# A minibinder on a Fusarium cyanovirin-N domain

The binder covered a patch of β-strands and an adjoining loop on a cyanovirin-N domain-containing protein from Fusarium. The strands presented lysines and arginines among serines and aliphatic side chains, and the loop contributed glycine, lysine, asparagine and valine.

Target sequence: MLSKTFFMTLLALGVSAAPLDAEVQKDNLDKRCDWNDLHGQISCGYFSVIMSFDDIKVRGDGWSEKFKIDCSREWSSLSIPRLPWTIEFHPGNACDGTNYDNMWIKYADTTLDIPSDTRCGAVGKNNVLRRCIIADKK

Starting binder, a helical minibinder of 76 residues: SEIAEKFEKLKKKAFENGQEDAEELADAYLSALKMAKGDKAKFADLVDSDELKELMKNSPPDIVKEVIDLYKEYLQ

Backbone model:
Amino acid sequence: MLSKTFFMTLLALGVSAAPLDAEVQKDNLDKRCDWNDLHGQISCGYFSVIMSFDDIKVRGDGWSEKFKIDCSREWSSLSIPRLPWTIEFHPGNACDGTNYDNMWIKYADTTLDIPSDTRCGAVGKNNVLRRCIIADKK
Amino acid sequence: SEIAEKFEKLKKKAFENGQEDAEELADAYLSALKMAKGDKAKFADLVDSDELKELMKNSPPDIVKEVIDLYKEYLQ
């Protein structure tokens, strides 16, 4: 009879045939939040950035932080203890208080073009506010 | 402007009370004031949206009343 280690390895191979597909699919499905449910999105490892031009609110599970972009600089950064990475804000036209053209955010390996990225949406007509949902990459 | 200061005060009140939907509602009205640049008809059109109606439904009625009262005051 095979050793305990070899027998357990054979059982693991059986697991890889069935549970690899199932567990990978389950894990992927469990991490795909309902974008229409902000609480579900936050609890699934995301945070929101709500923009009124250069006035920013960042919100995660049980926390929020206000931030004002320094419009005297090309870009600003925000470090939040609850997030593992710094958020870079590149304001574009937001500093004029007119629109979100040429505005973009960098967070870890994620770059969002604010007016066009599908992770961002309007609140009110003509983006009266702009709200983006970003993976927190914890 | 005086009306913008009143909306800012309301936004701050909502923030301090942990009323996130009400804060976003006040924020939206402030943002619309900036976009409209004194054009009252444009301001009224910008805030006439289903998203803001939903925020009102989820906000304390006293804060919603203050937003509506400020809106009416501005459009007079």

All structures, and all judgments of whether a mutation helped or hurt binding, were computed rather than measured. Each design was made from the best design so far and ranked against it, and mutations were carried forward only where stated.

## Helix 2 and its neighbours across the strands

The first design carried p.Glu20Asp, at a helix 2 glutamate that rested against target Arg59. According to the prediction, it made the binder far better at holding the target, and it was kept. Asp20 formed salt bridges with target Lys57 and Arg59 and a hydrogen bond to Ser64, while binder Asp21 also paired with Arg59. The shorter side chain probably fitted this polar cluster more closely.

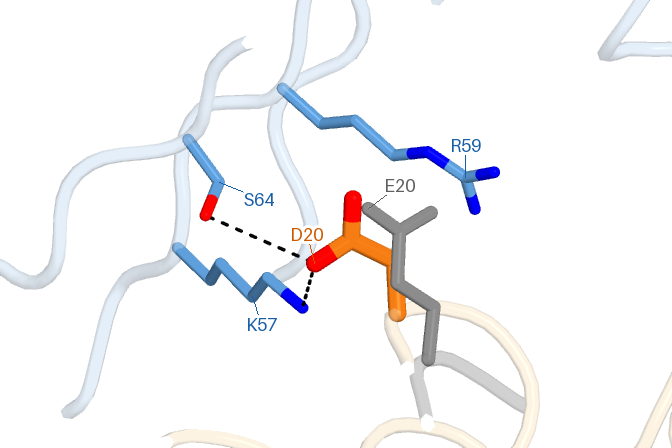
The p.Glu20Asp site, with the old side chain in gray, the new one in orange, and target Lys57, Arg59 and Ser64 in blue. Dashes in these pictures mark polar contacts in a single prediction; the text follows the consensus of the predictions, so the two can differ.

Farther along helix 2, p.Met35Lys replaced a methionine lying against target Asn126 and Val128. For this variant, the computed strength of binding shrank sharply. No reliable binding pose emerged, possibly because a charge was poorly tolerated beside the valine.

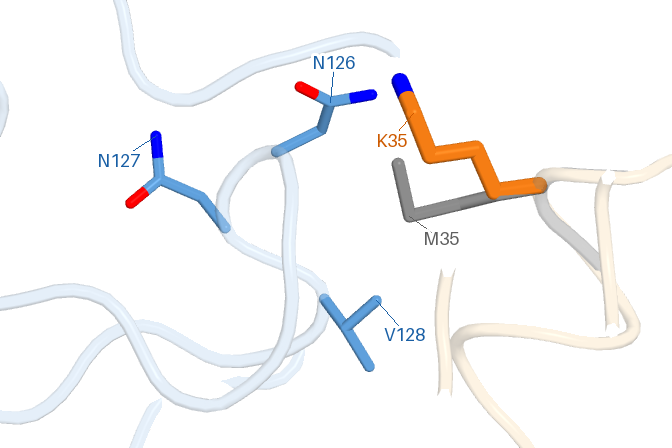
p.Met35Lys laid onto the earlier pose, with target Asn126, Asn127 and Val128.

The design p.Phe15Gln + p.Glu23Thr altered a helix 1 phenylalanine touching target Lys66 and a helix 2 glutamate salt-bridged to target Lys57. This binder was a much weaker predicted hit than the best design so far. It could not be placed with confidence, and the loss of the ring, the charge or both may have been responsible.

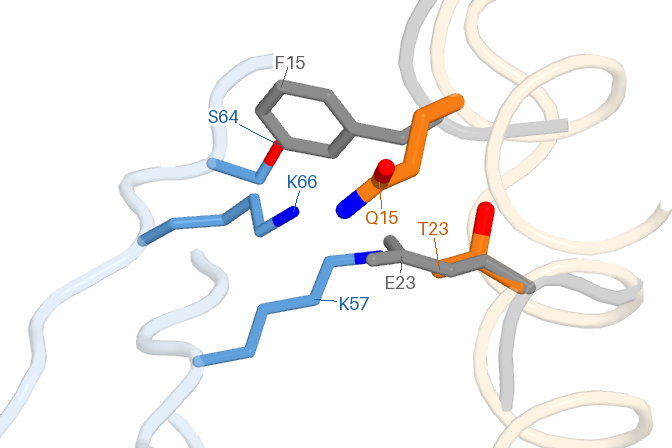
p.Phe15Gln + p.Glu23Thr overlaid on the earlier pose, with target Lys57, Ser64 and Lys66.

In mid-helix 2, p.Asp27Ser replaced an aspartate that leaned on target Leu129. The prediction flagged it as probably far tighter than the best design so far, and it was carried forward. Ser27 only grazed target Ser52 and Leu129, while binder Phe15 gained contact with target Lys57 and Ser64. Removing a charge from beside a leucine may have lowered the cost of shedding water.

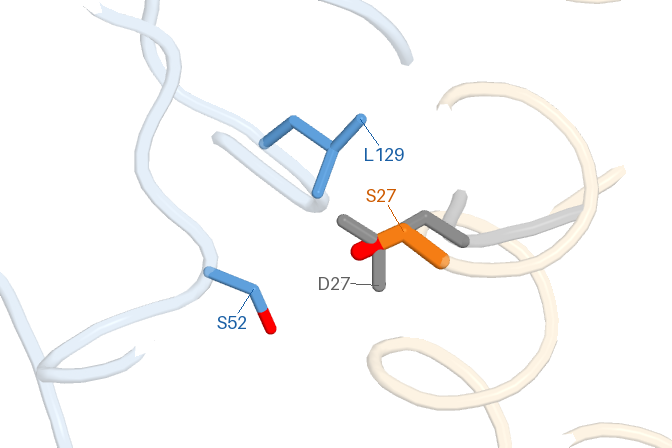
p.Asp27Ser beside target Ser52 and Leu129.

## The target loop and the basic patch

In helix 4, p.Leu52Phe changed a leucine that just brushed target Val123. Compared with the best design so far, it produced much looser modelled binding. Phe52 lay against target Gly124 and Val128, but binder Phe15 lost target Ser64 and Glu65. Extra bulk at the loop may have tilted the binder away from the strands.

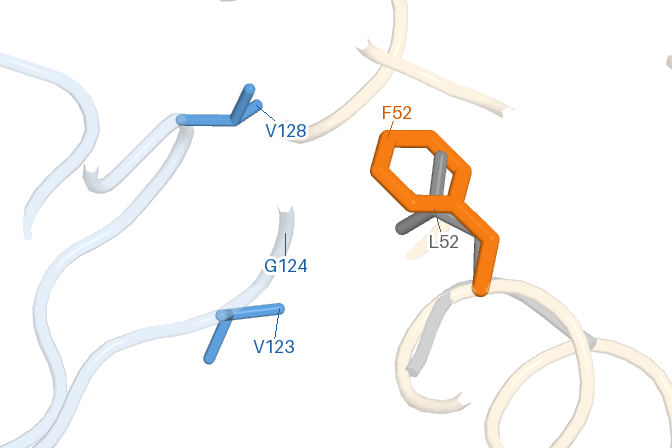
p.Leu52Phe with target Val123, Gly124 and Val128.

The mutation p.Asp20His exchanged the aspartate that engaged target Lys57, Arg59 and Ser64. Predicted affinity turned out essentially unchanged, and Asp20 stayed. His20 hydrogen-bonded to Lys57 and rested on Arg59 without the salt bridges, suggesting that polar fit mattered more here than negative charge.

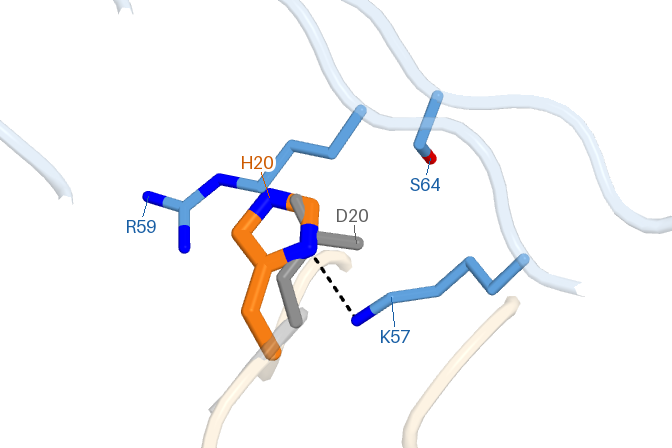
p.Asp20His with target Lys57, Arg59 and Ser64.

In helix 2, p.Ala32Tyr replaced an alanine in slight contact with target Val128. The binder was predicted to become far worse at holding the target. No dependable complex was found, probably because the ring had no room against the loop.

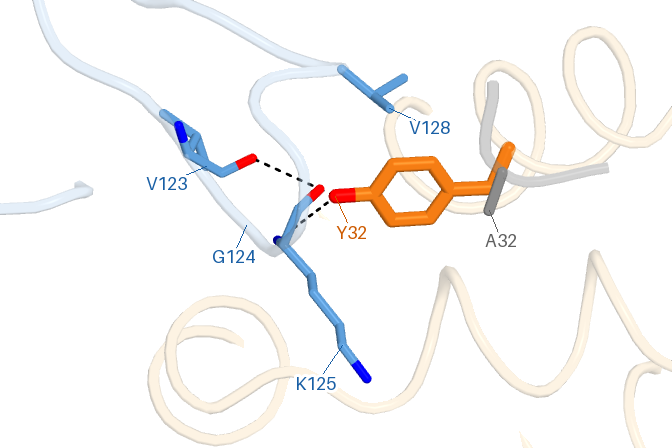
p.Ala32Tyr near target Val123, Gly124, Lys125 and Val128.

Next, p.Met35Leu changed the methionine that now touched target Phe53, Asn126 and Val128. The computed strength of binding persisted, and the mutation was not adopted. Leu35 kept the Phe53 and Val128 contacts, so another hydrophobic side chain of similar size seemed sufficient.

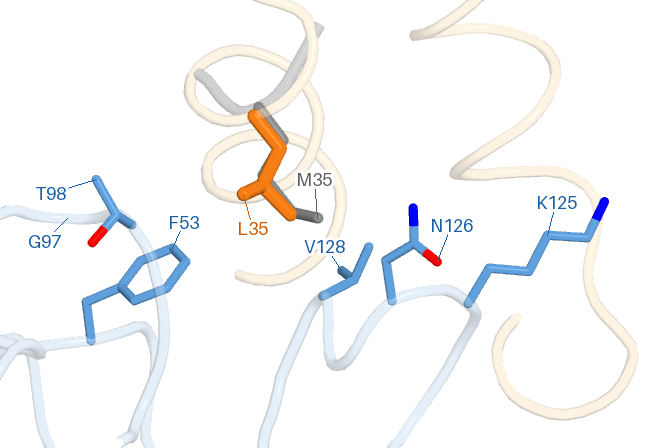
p.Met35Leu among target residues including Phe53, Asn126 and Val128.

The design p.Glu24Lys + p.Met35His altered that same methionine and a helix 2 glutamate that touched target Ile50 and paired with Lys57, Arg59 and Arg131. It ranked as a far weaker predicted hit than the best design so far. Its pose was uncertain. Repulsion between binder Lys24 and the basic patch was plausible, but the effects of the two mutations could not be separated.

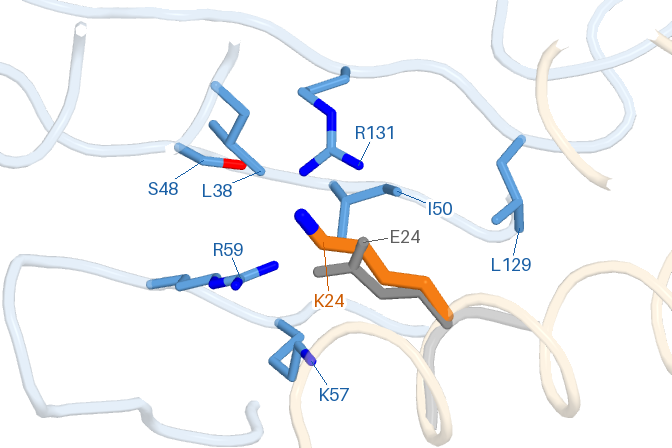
p.Glu24Lys laid onto the earlier pose, near target Ile50, Lys57, Arg59 and Arg131.

In p.Asp21Thr + p.Leu52Tyr, the old helix 2 aspartate had paired with target Arg59 and the leucine had grazed target Val123. This design was flagged computationally as probably much looser than the best design so far. Thr21 made no lasting contact, while Tyr52 hydrogen-bonded to the target's Val123 backbone and touched Gly124 and Val128. The lost salt bridge could have contributed, as could the ring, given the result with Phe52.

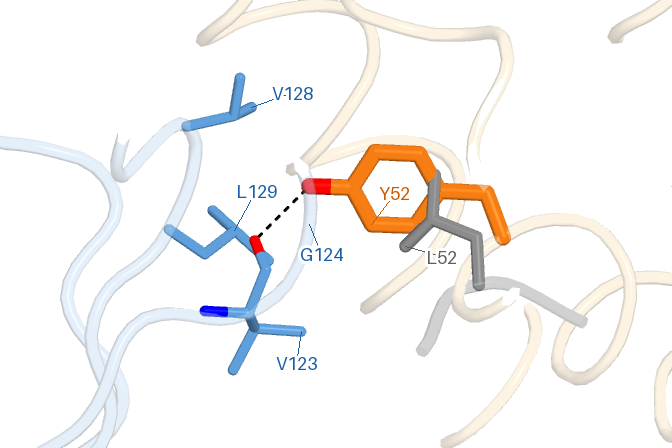
p.Leu52Tyr with target Val123, Gly124, Val128 and Leu129.

## Helix 1 and the strand from Ser64 to Lys66

The mutation p.Phe15Glu replaced the ring lying across target Lys57, Ser64, Glu65 and Lys66. It produced far looser predicted binding than the best design so far. Glu15 gained a salt bridge with Lys66 but lost the other partners, and an ion pair apparently could not substitute for broad packing.

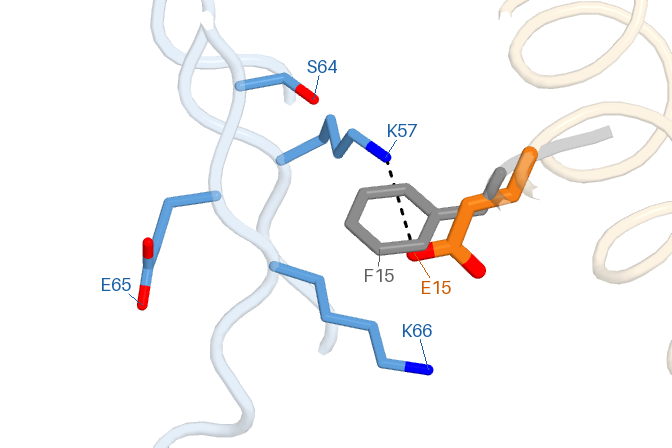
p.Phe15Glu with target Lys57, Ser64, Glu65 and Lys66.

With p.Phe15Lys, the same ring, on the same target residues, gave way to a positive side chain. Computed affinity turned out much lower. The binder had no convincing placement, perhaps because it both lost the flat ring and brought like charge toward the target's lysines.

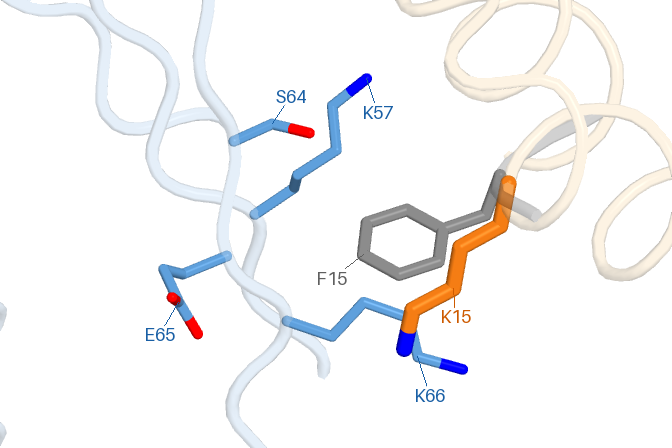
p.Phe15Lys overlaid on the earlier pose, with target Lys57, Ser64, Glu65 and Lys66.

The design p.Phe15Trp + p.Ser31Val changed that phenylalanine along with a helix 2 serine that touched target Val128 and hydrogen-bonded to its backbone. According to the prediction, the pair made the binder better at holding the target, and both were kept. Trp15 covered target Ser64, Glu65 and Lys66, Val31 nestled against target Val128 and Leu129, and binder Glu23 gained a salt bridge with target Lys66. Added nonpolar surface probably helped, though neither mutation was tested alone.

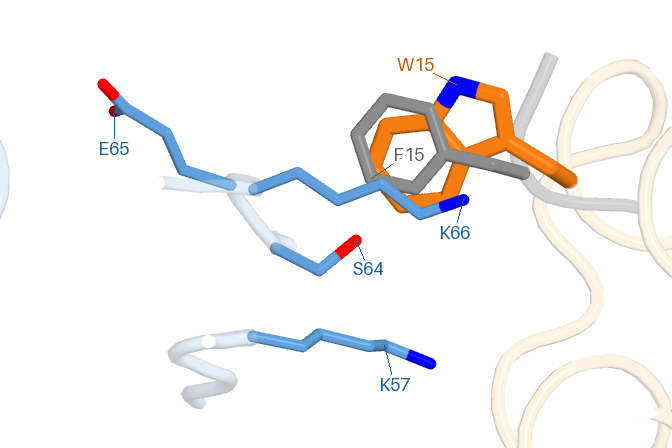
p.Phe15Trp with target Lys57, Ser64, Glu65 and Lys66.

## The contact face of helix 2

The mutation p.Glu23Asp shortened the glutamate that now bridged target Lys57 and Lys66. For this variant, the expected strength of binding fell steeply. Asp23 paired only with Lys57, suggesting that reaching both lysines required the longer side chain.

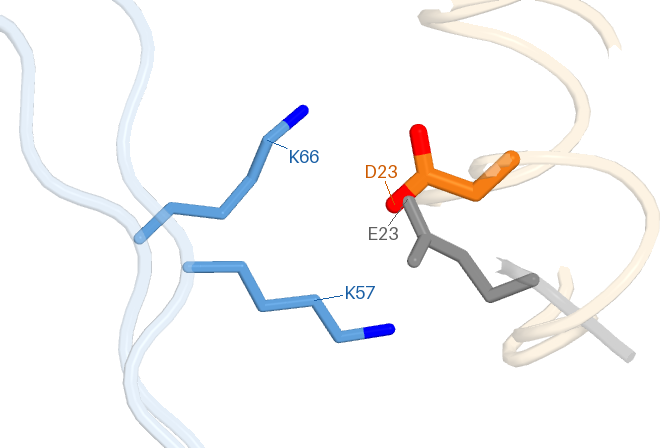
p.Glu23Asp with target Lys57 and Lys66.

One position along, p.Glu24Trp replaced the glutamate that rested on target Ile50 and paired with Lys57 and Arg59. This binder was a much weaker computed hit than the best design so far. No trustworthy pose resulted, probably reflecting lost charge pairing, added bulk or both.

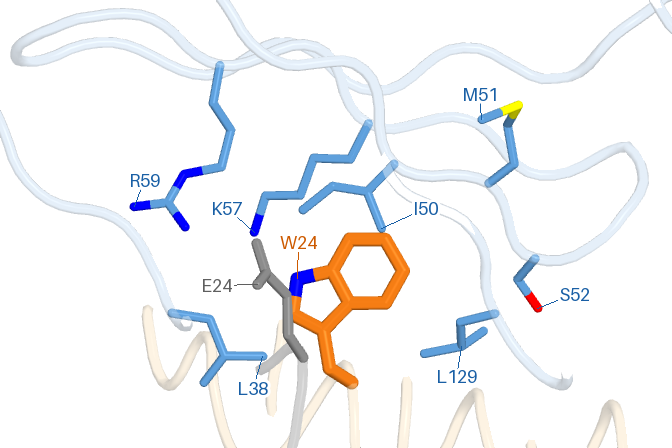
p.Glu24Trp among target residues including Ile50, Lys57, Arg59 and Leu129.

The mutation p.Ala32Met lengthened the alanine that now sat against target Val128. The prediction flagged it as probably far looser than the best design so far. As with tyrosine, the complex could not be modelled confidently, which suggested a space too small even for a flexible chain.

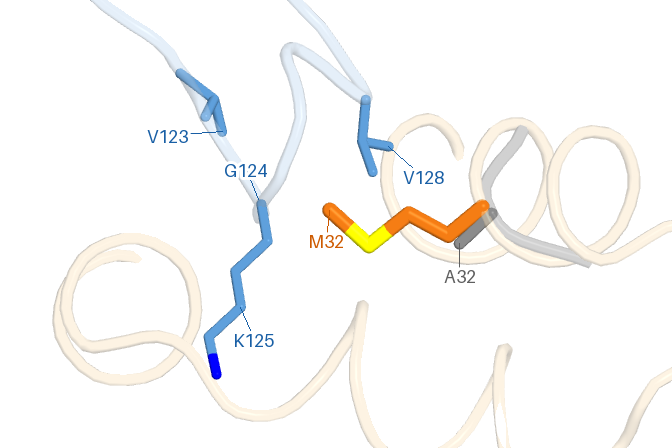
p.Ala32Met laid onto the earlier pose, with target Val123, Gly124, Lys125 and Val128.

With p.Asp20Glu, a methylene was added to the aspartate that paired with target Lys57 and Arg59 and hydrogen-bonded to Ser64. Compared with the best design so far, it produced much looser modelled binding. Glu20 kept its bonds to Arg59 and Ser64 but lost the Lys57 salt bridge, and binder Asp21 lost target His39 and Arg59. As in the starting binder, glutamate seemed too long for this spot.

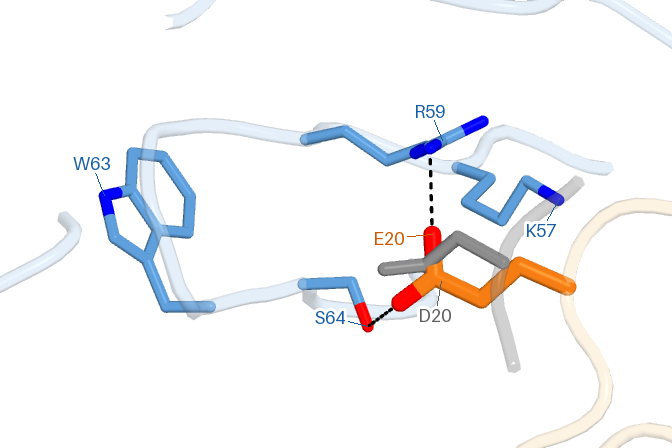
p.Asp20Glu with target Lys57, Arg59, Trp63 and Ser64.

## The flanks at Lys125 and Lys66

In helix 3, p.Asp45Glu extended an aspartate salt-bridged to target Lys125. Predicted affinity turned out about the same, and Asp45 was retained. Glu45 only skimmed that lysine, while the backbone of binder Asp48 gained a hydrogen bond to it. The salt bridge may have been minor, or its loss compensated.

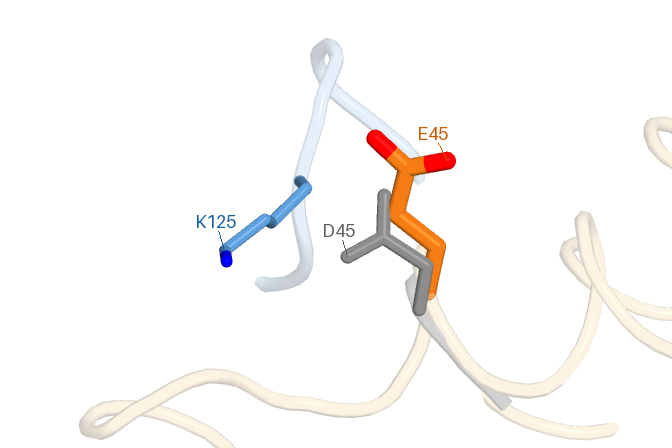
p.Asp45Glu beside target Lys125.

In helix 1, p.Trp15Lys replaced the tryptophan covering target Ser64, Glu65 and Lys66. The prediction made this binder far worse at holding the target. It had no well-defined pose, echoing the earlier lysine here and suggesting again that this surface preferred a ring to a charge.

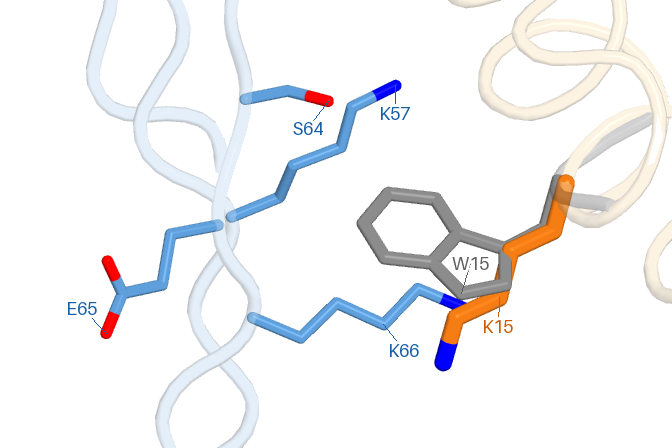
p.Trp15Lys overlaid on the earlier pose, with target Lys57, Ser64, Glu65 and Lys66.

## The whole interface

The best design overall carried p.Phe15Trp + p.Glu20Asp + p.Asp27Ser + p.Ser31Val. It was predicted to bind far better than the start, and its interface was modelled with confidence.

Final sequence: SEIAEKFEKLKKKAWENGQDDAEELASAYLVALKMAKGDKAKFADLVDSDELKELMKNSPPDIVKEVIDLYKEYLQ

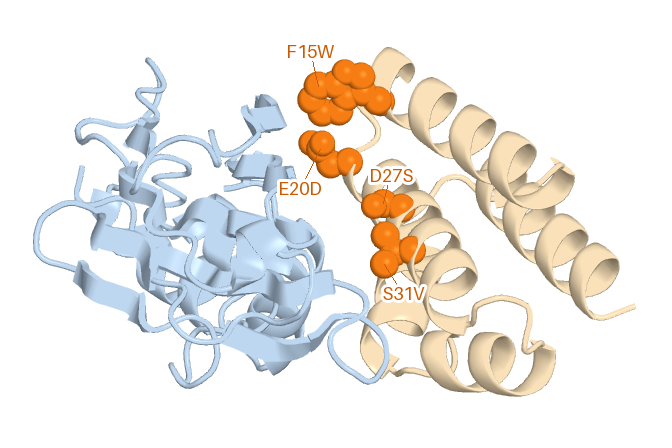
The final complex, with the target in pale blue, the binder in pale orange, and side chains that differ from the start as orange spheres.

Opposite the target's Lys57, Arg59 and Lys66, the predictions favored a largely acidic helix with side chains of the appropriate reach. That meant aspartate or histidine at binder position 20 and glutamates at 23 and 24, accompanied by Asp21, which was never changed alone. They also favored an aromatic ring at binder position 15, lying across target Ser64 to Lys66.

Around target Val128 and Leu129, the predictions favored uncharged binder residues of modest size: serine at 27, alanine at 32, methionine or leucine at 35, and leucine at 52 beside target Val123. Binder Val31 was supported only in combination with Trp15. Binder Ala28, Leu46 and Ser49 also contacted this region but were not varied, and position 45 accepted either acid.

The changes to avoid in the binder, by these predictions, were a charge at 15, lysine at 35, aspartate at 23 or 27, glutamate at 20, tryptophan at 24, large side chains at 32 and aromatic rings at 52.